Scientist: The target is a Bacillaceae protein containing the replicative helicase inhibitor G39P N-terminal domain: MNKKEIYTLMVLIEAYYEKFQFDQYKLDSWHVVLRKYSFERAHENLLEFVAHSPNPPKISDLFNNSSGGRYIPRIYEIDMTAGED

The starting nanobody, numbered sequentially along its chain, is: QVQLVESGGGVVQPGRSLRLSCAASGSISDIDSIGWYRQAPGKQRELVASILLLVSFKNYADSVKGRFTISRDNSKNTMYLQMNSLKPEDTAVYYCYALEPRETDSGYLIFIYYWGQGTQVTVSS

Predicted complex (target, then binder):
């Protein structure tokens, strides 16, 4: 992921979790770890994570070696609540 | 560089609807989010609605949830704010915006806002 994609991911996490905050240092720290990972996979992992956790994710929660044990619709099906433009 | 032009503001009675438009020109490939702010007299500018473009995620201020809808057309160069069930408290100048995250030479991410000129919305009987 590039820094712009990490920014998008962090804004999305902030929308799900009011207590999540980030600054330039947090963004740079996540970029060092996540620079080689897919945005699409991290987004899918986030959507799965928010279904199970009242607390914001740590970086490791966006790395997963497998999906959770529940049914996850295709991304466009999950994204239906974002709008139909 | 992005230029934004709003239209669709006006004077309406409470309970009526308006649709604001924001036409974008220039390069939008670097824009991360688009949306609307409003500023009422004597108040600070507040976010009304936004779209996070990469994931098509829409966010709304609590005061407008269920009444306002942000959208954009398939060309992705025009966005809309549909404002239903308008209240006197919605009276403000509405500004469309675009946000460009830009990486500096030192590796920091800075955020550049592009603003439209503003359009007046007045809700009064």
């Amino acid at each position: 992921m590039n820094k712009k994609e990490i920014y998008t991911l962090m804004v999305l996490i902030e929308a799900y979790y009011e207590k999540f905050q980030f600054d330039q240092y947090k963004l740079d720290s996540w970029h060092v770890v996540l620079r080689k990972y897919s945005f699409e996979r991290a987004h899918e992992n986030l959507l799965e994570f928010v279904a199970h956790s009242p607390n914001p994710p740590k970086i490791s929660d966006l790395f997963n070696n497998s999906s959770g044990g529940r049914y996850i619709p295709r991304i466009y099906e999950i994204d239906m609540t974002a709008g139909e433009d | 560089q992005v230029q934004l032009v709003e239209s669709g503001g006006g004077v309406v009675q409470p309970g009526r609807s308006l649709r604001l438009s924001c036409a974008a020109s220039g390069s939008i490939s670097d824009i991360d989010s688009i949306g609307w702010y409003r500023q009422a007299p004597g108040k600070q500018r507040e976010l009304v609605a936004s779209i996070l473009l990469l994931v098509s995620f829409k966010n709304y201020a609590d005061s407008v949830k269920g009444r306002f809808t942000i959208s954009r057309d398939n060309s992705k160069n025009t966005m809309y704010l549909q404002m239903n069930s308008l209240k006197p408290e919605d009276t403000a100048v509405y500004y469309c915006y675009a946000l460009e995250p830009r990486e500096t030479d030192s590796g920091y991410l800075i955020f550049i806002y592009y603003w439209g000129q503003g359009t007046q919305v007045t809700v009064s009987s």

Colleague: All structures and effects here are computed predictions about the interface, not measurements.

Scientist: What's the binding verdict on F57H in the nanobody's CDR2?

Colleague: Indifferent: no real change is predicted. Phenylalanine rests against target L12, A15 and Y16, while histidine keeps only L12, so the other contacts seem dispensable here. The starting design remains the template.

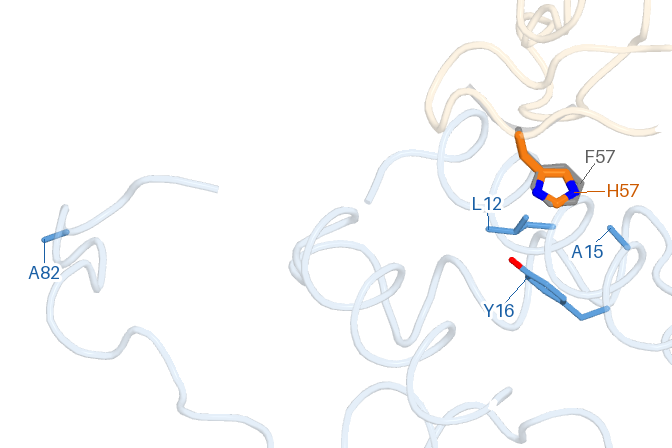
F57H beside target L12, A15 and Y16, with the old side chain gray, the new one orange and target residues blue. Here and below, any dashes link polar atoms that lie close in one sampled model; the description keeps to bonds found in a majority of the models.

Scientist: Does D32N in CDR1 give the target a stronger partner than the template?

Colleague: Yes, a stronger predicted partner, and the new template. Both side chains touch target Y7 and hydrogen-bond to T8, while binder L109 loses contact with Y7. The contacts don't explain the gain, though a neutral amide may be easier to bury than a carboxylate.

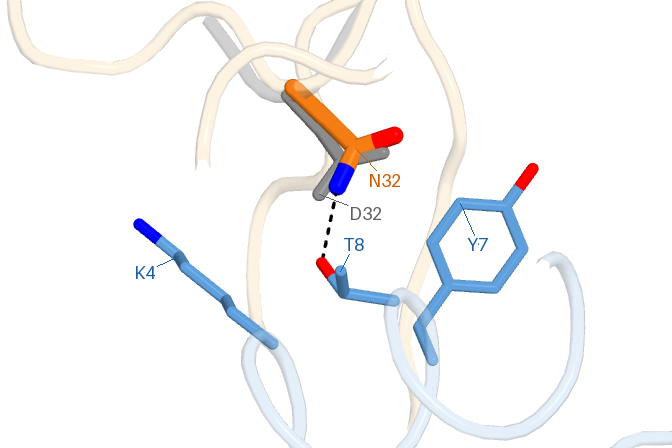
D32N with target K4, Y7 and T8.

Scientist: True or false: with L99I in CDR3, the binder no longer binds as well as the template.

Colleague: True, it is predicted to bind far less well. Leucine lies against target Y7, but isoleucine finds no lasting contact. Branching next to the backbone probably suits this spot poorly.

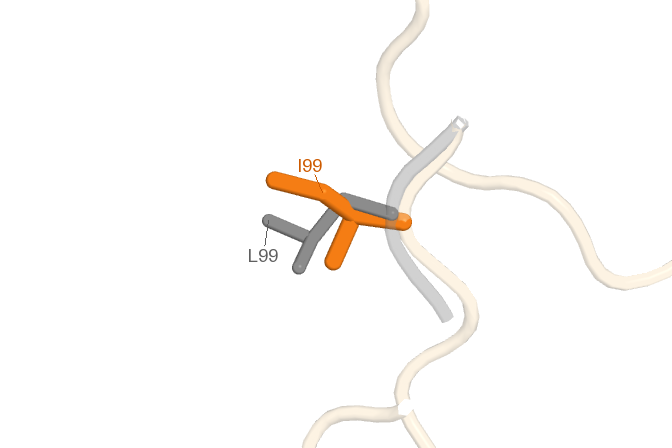
L99I, with the old binder laid onto the new pose and no target residue close enough to draw.

Scientist: Is F111Y in CDR3 expected to increase affinity?

Colleague: No, a decrease is expected. Either ring meets target Y7, so the added hydroxyl brings no new partner. Binder D62 also comes near target E18, and those like charges may repel.

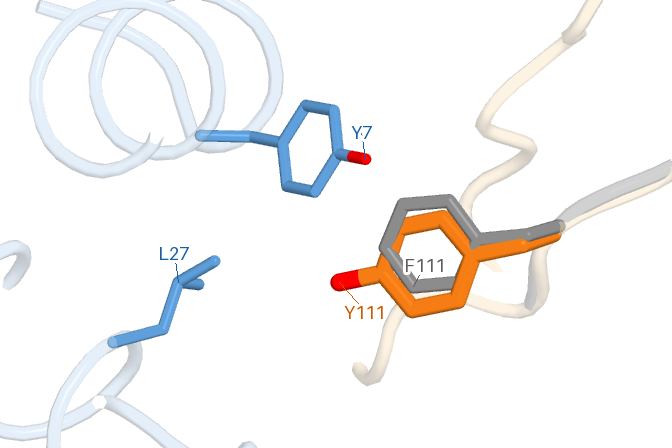
F111Y with target Y7 and L27.

Scientist: What's the verdict on F57V/L99V/R102E/F111L?

Colleague: Unfavorable: much weaker predicted binding. Binder V57 keeps only target L12, and V99 merely grazes Y7. Position 102 still just brushes target K4, and L111 still meets Y7. The loss at 99 echoes L99I, but no replacement is isolated.

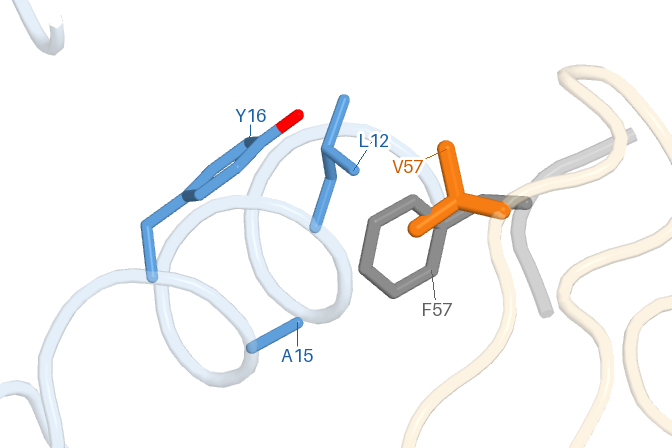
F57V with target L12, A15 and Y16.

Scientist: Does G107D in CDR3 make a stronger partner?

Colleague: No, a weaker one in the prediction. Aspartate keeps the backbone hydrogen bond to target K3 and adds a salt bridge with it. The contacts don't account for the loss; perhaps the loop needs glycine's flexibility.

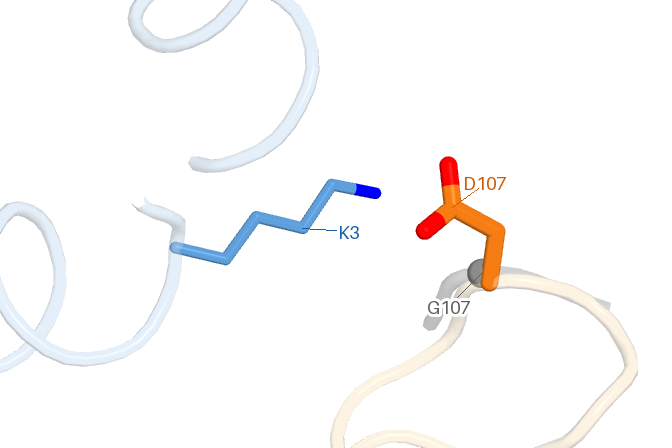
G107D with target K3.

Scientist: True or false: S33R in CDR1 leaves the binder weaker than the template.

Colleague: True, it is modelled to bind less well. Serine has no persistent contact, and arginine only skims target Y7 and V11. A bulky charge may be unwelcome beside these largely nonpolar side chains.

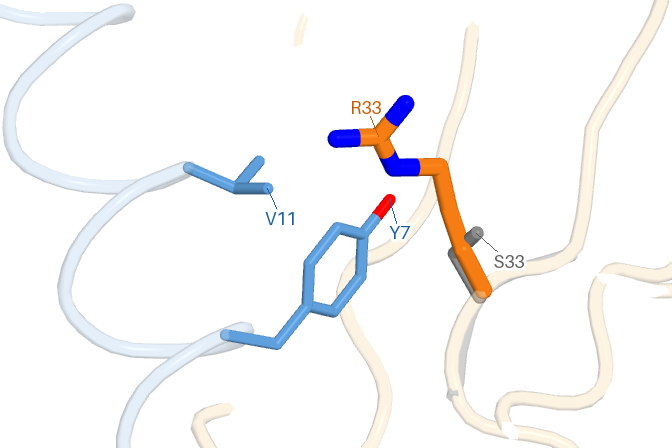
S33R with target Y7 and V11.

Scientist: Is L54R in CDR2 expected to increase affinity?

Colleague: Yes, an increase is expected, and this mutant becomes the template. Leucine touches target T8 and F39. In a shifted pose, arginine gives up T8, keeps F39, lies along E5 and forms salt bridges with E5 and E40. Its long chain and charged tip seem to suit a patch both aromatic and acidic.

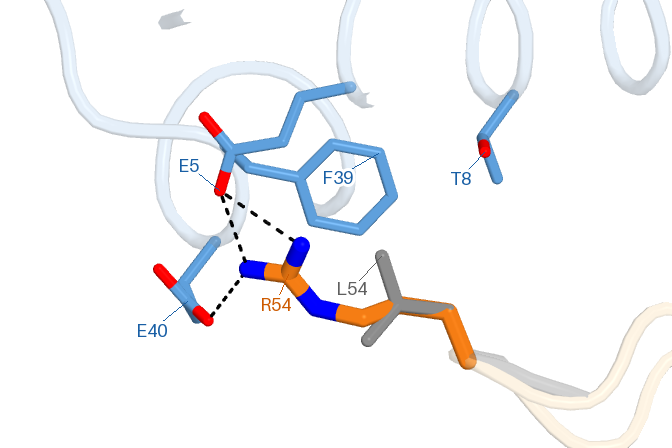
L54R with target E5, T8, F39 and E40, the old binder laid onto the new pose.

Scientist: What's the verdict on N32F/L52I/R54P/Y108E?

Colleague: Unfavorable: far weaker computed binding. Binder F32 touches target Y7, T8 and V11 but loses the hydrogen bond. I52 keeps only target V11, P54 trades F39 and the salt bridges for T8, and E108 stays against Q24. The pose moves, and binder L99 and L109 lose contacts. The missing polar bonds plausibly contribute.

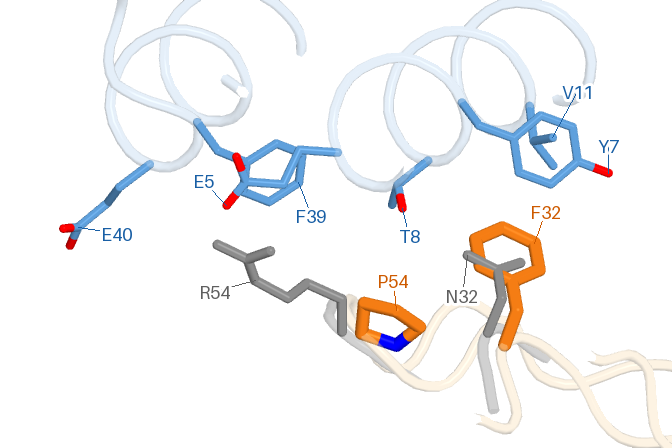
N32F and R54P with target E5, Y7, T8, V11, F39 and E40.

Scientist: Does L52A/R54K/E103L/L109F give the target a stronger partner?

Colleague: No, a much weaker one is predicted, with no reliable pose to inspect. In the template, L52 covers target T8, V11 and L12, R54 pairs with E5 and E40, E103 grazes K3 and K4, and L109 meets K3, Q24 and L27. The blame can't be apportioned.

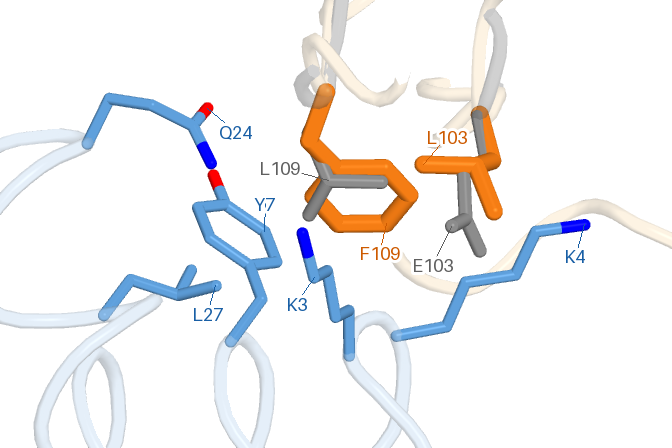
L109F and E103L laid onto the template's pose, with target K3, K4, Y7, Q24 and L27.

Scientist: True or false: with Y108R in CDR3, the binder no longer binds as well.

Colleague: False; it is predicted to bind about as well. Arginine leans on target Q24 as tyrosine does, so a ring appears unnecessary. The pose shifts, with binder L109 exchanging target L27 for Y7. The template stays.

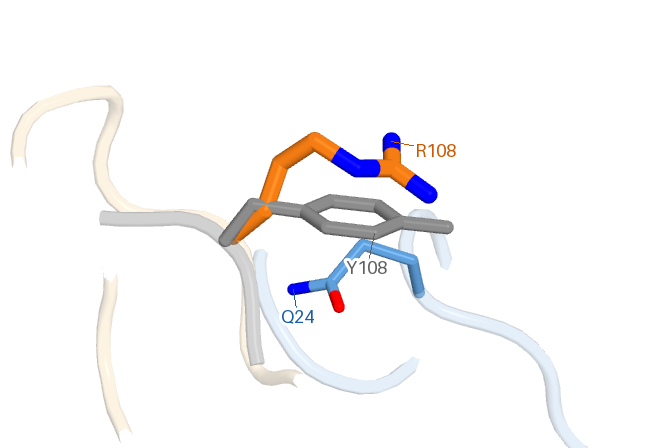
Y108R with target Q24.

Scientist: Is L52I alone, in CDR2, expected to increase affinity?

Colleague: No change is expected, and the template stays. Isoleucine keeps target V11 and L12 but drops T8. As the pose adjusts, binder V55 reaches target L12 and binder L109 reaches Y7, perhaps compensating.

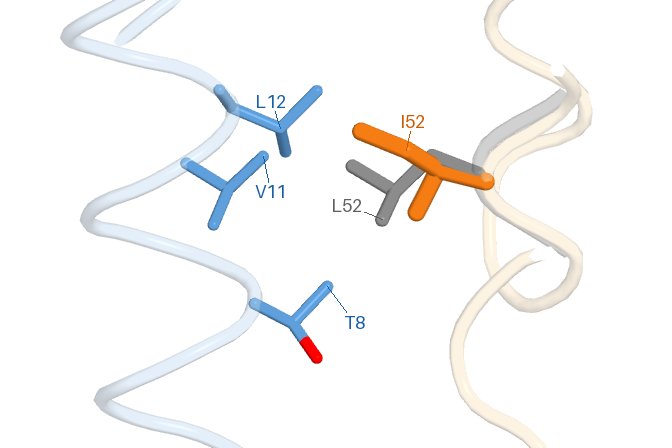
L52I with target T8, V11 and L12.

Scientist: What's the verdict on L52F/F57H/L99H/Y113D?

Colleague: Favorable: stronger predicted binding, so all four enter the template. Binder F52 covers target V11, L12 and now A15 instead of T8, while H57 releases A15 and retains L12 and Y16. H99 both touches and hydrogen-bonds to target Y7, a bond leucine's side chain cannot make. Position 113 stays out of steady contact. The shifted pose also brings binder D30 into a salt bridge with target K4, V55 onto L12 and P101 onto Y7. The gain belongs to the set.

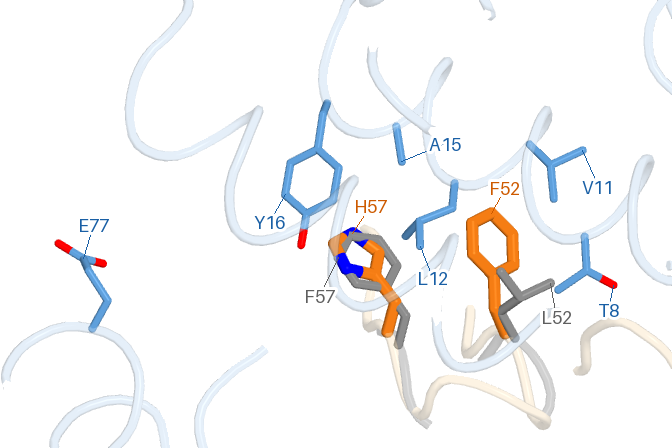
L52F and F57H with target T8, V11, L12, A15 and Y16.

Scientist: Does F52I/P101Y/G107H/L109A make a stronger partner?

Colleague: No, a far weaker one is predicted. Binder I52 loses target A15, Y101 spreads from Y7 to K3, K4 and L27, and H107 keeps the backbone bond to K3. A109 only grazes target Q24, whereas leucine hydrogen-bonds to it through the backbone and touches K3, Y7 and L27. The tyrosine may be a poor substitute for that anchor, though all four changed together.

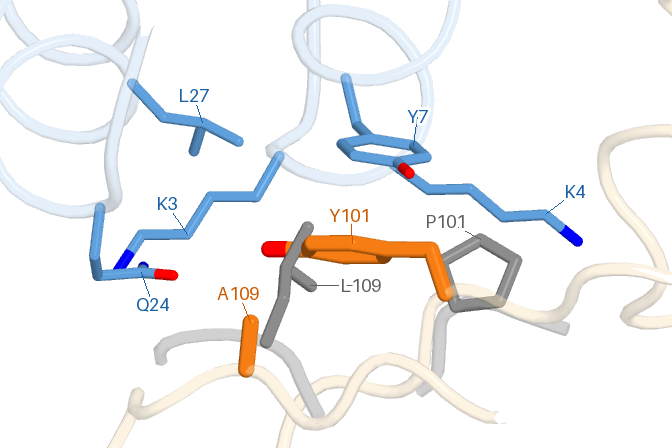
P101Y and L109A with target K3, K4, Y7, Q24 and L27.

Scientist: True or false: N32R/F52Y/V55L/Y108W leaves the binder weaker than the template.

Colleague: True, predicted binding is much poorer, and no trustworthy pose emerges. Every side chain grows, including N32 at target Y7 and T8, and V55 at L12, F39 and H43. Crowding is possible, but remains a guess.

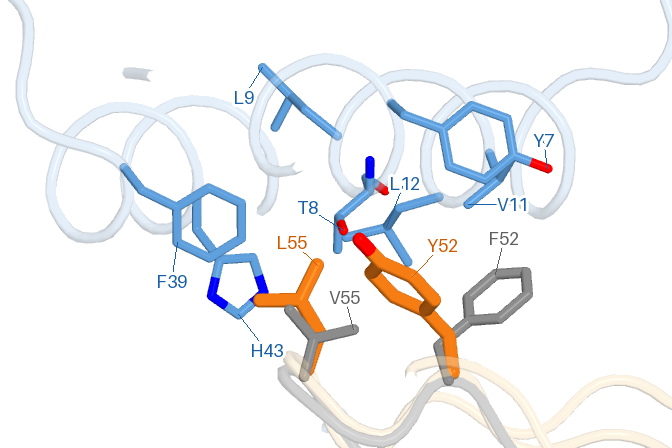
V55L and F52Y laid onto the template's pose, with target T8, V11, L12, F39 and H43.

Scientist: Is F52L/N59G/E103L/Y108F expected to increase affinity?

Colleague: No, a decrease is expected. Binder L52 swaps target A15 for T8, and G59 loses a faint touch on A15. Positions 103 and 108 still meet target K3 and Q24, respectively. Binder H57 also leaves target Y16, and L109 leaves K3. Thinner coverage around A15 and Y16 may contribute.

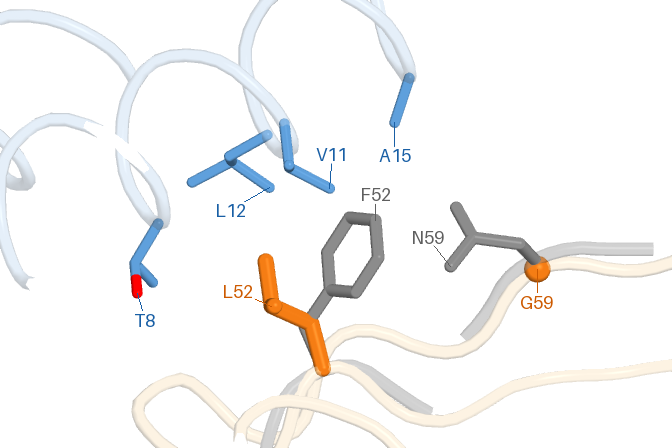
F52L and N59G with target T8, V11, L12 and A15.

Scientist: What's the verdict on H57F?

Colleague: Unfavorable: weaker predicted binding, although phenylalanine adds target A15 to L12 and Y16. These residues were interchangeable in the starting design, so context matters. Binder F52 now touches A15 too, and might accommodate the smaller histidine better.

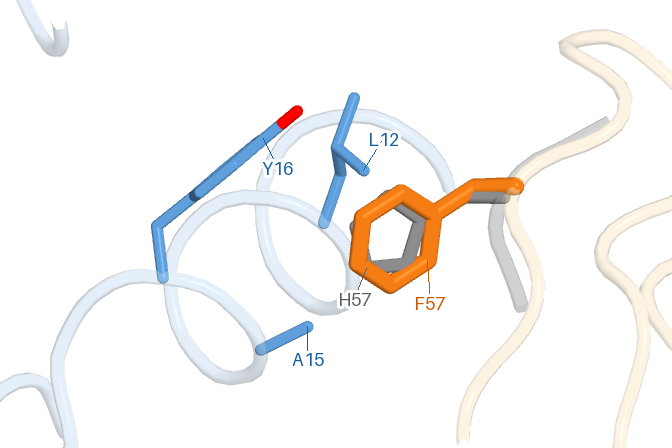
H57F with target L12, A15 and Y16.

Scientist: Which design is best overall?

Colleague: The one carrying D32N/L52F/L54R/F57H/L99H/Y113D, predicted to bind far better than the start, with moderate confidence in its interface: QVQLVESGGGVVQPGRSLRLSCAASGSISDINSIGWYRQAPGKQRELVASIFLRVSHKNYADSVKGRFTISRDNSKNTMYLQMNSLKPEDTAVYYCYAHEPRETDSGYLIFIDYWGQGTQVTVSS

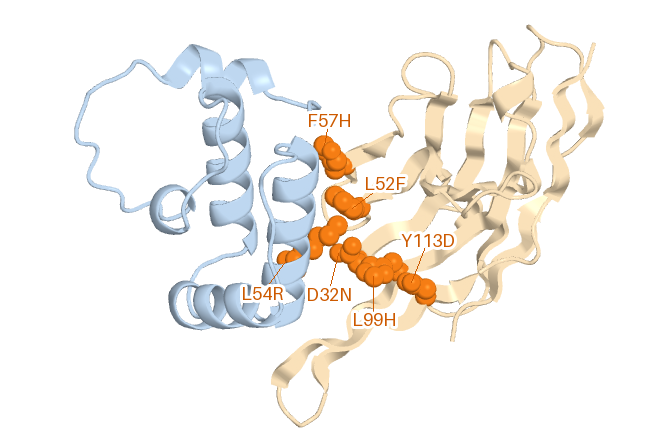
The final complex, target pale blue and binder pale orange, with side chains that differ from the start as orange spheres.

Scientist: What does this target want from a binder?

Colleague: The predictions favor surrounding target Y7 with binder N32, H99, P101, L109 and F111, with the neutral amide at 32 bonding to target T8. They favor nonpolar binder residues at 52 and 55 over the helical surface around target L12, with histidine at 57 when 52 is phenylalanine. Arginine suits 54, reaching target E5, F39 and E40. Binder D30 pairs with target K4, and the backbones of G107 and L109 bond to target K3 and Q24. F52 and H99 are supported only as part of a group, while 108 tolerates arginine.

They disfavor branching near the backbone at binder position 99, arginine at 33, tyrosine at 111 and aspartate at 107, where even an added salt bridge comes with weaker predicted binding.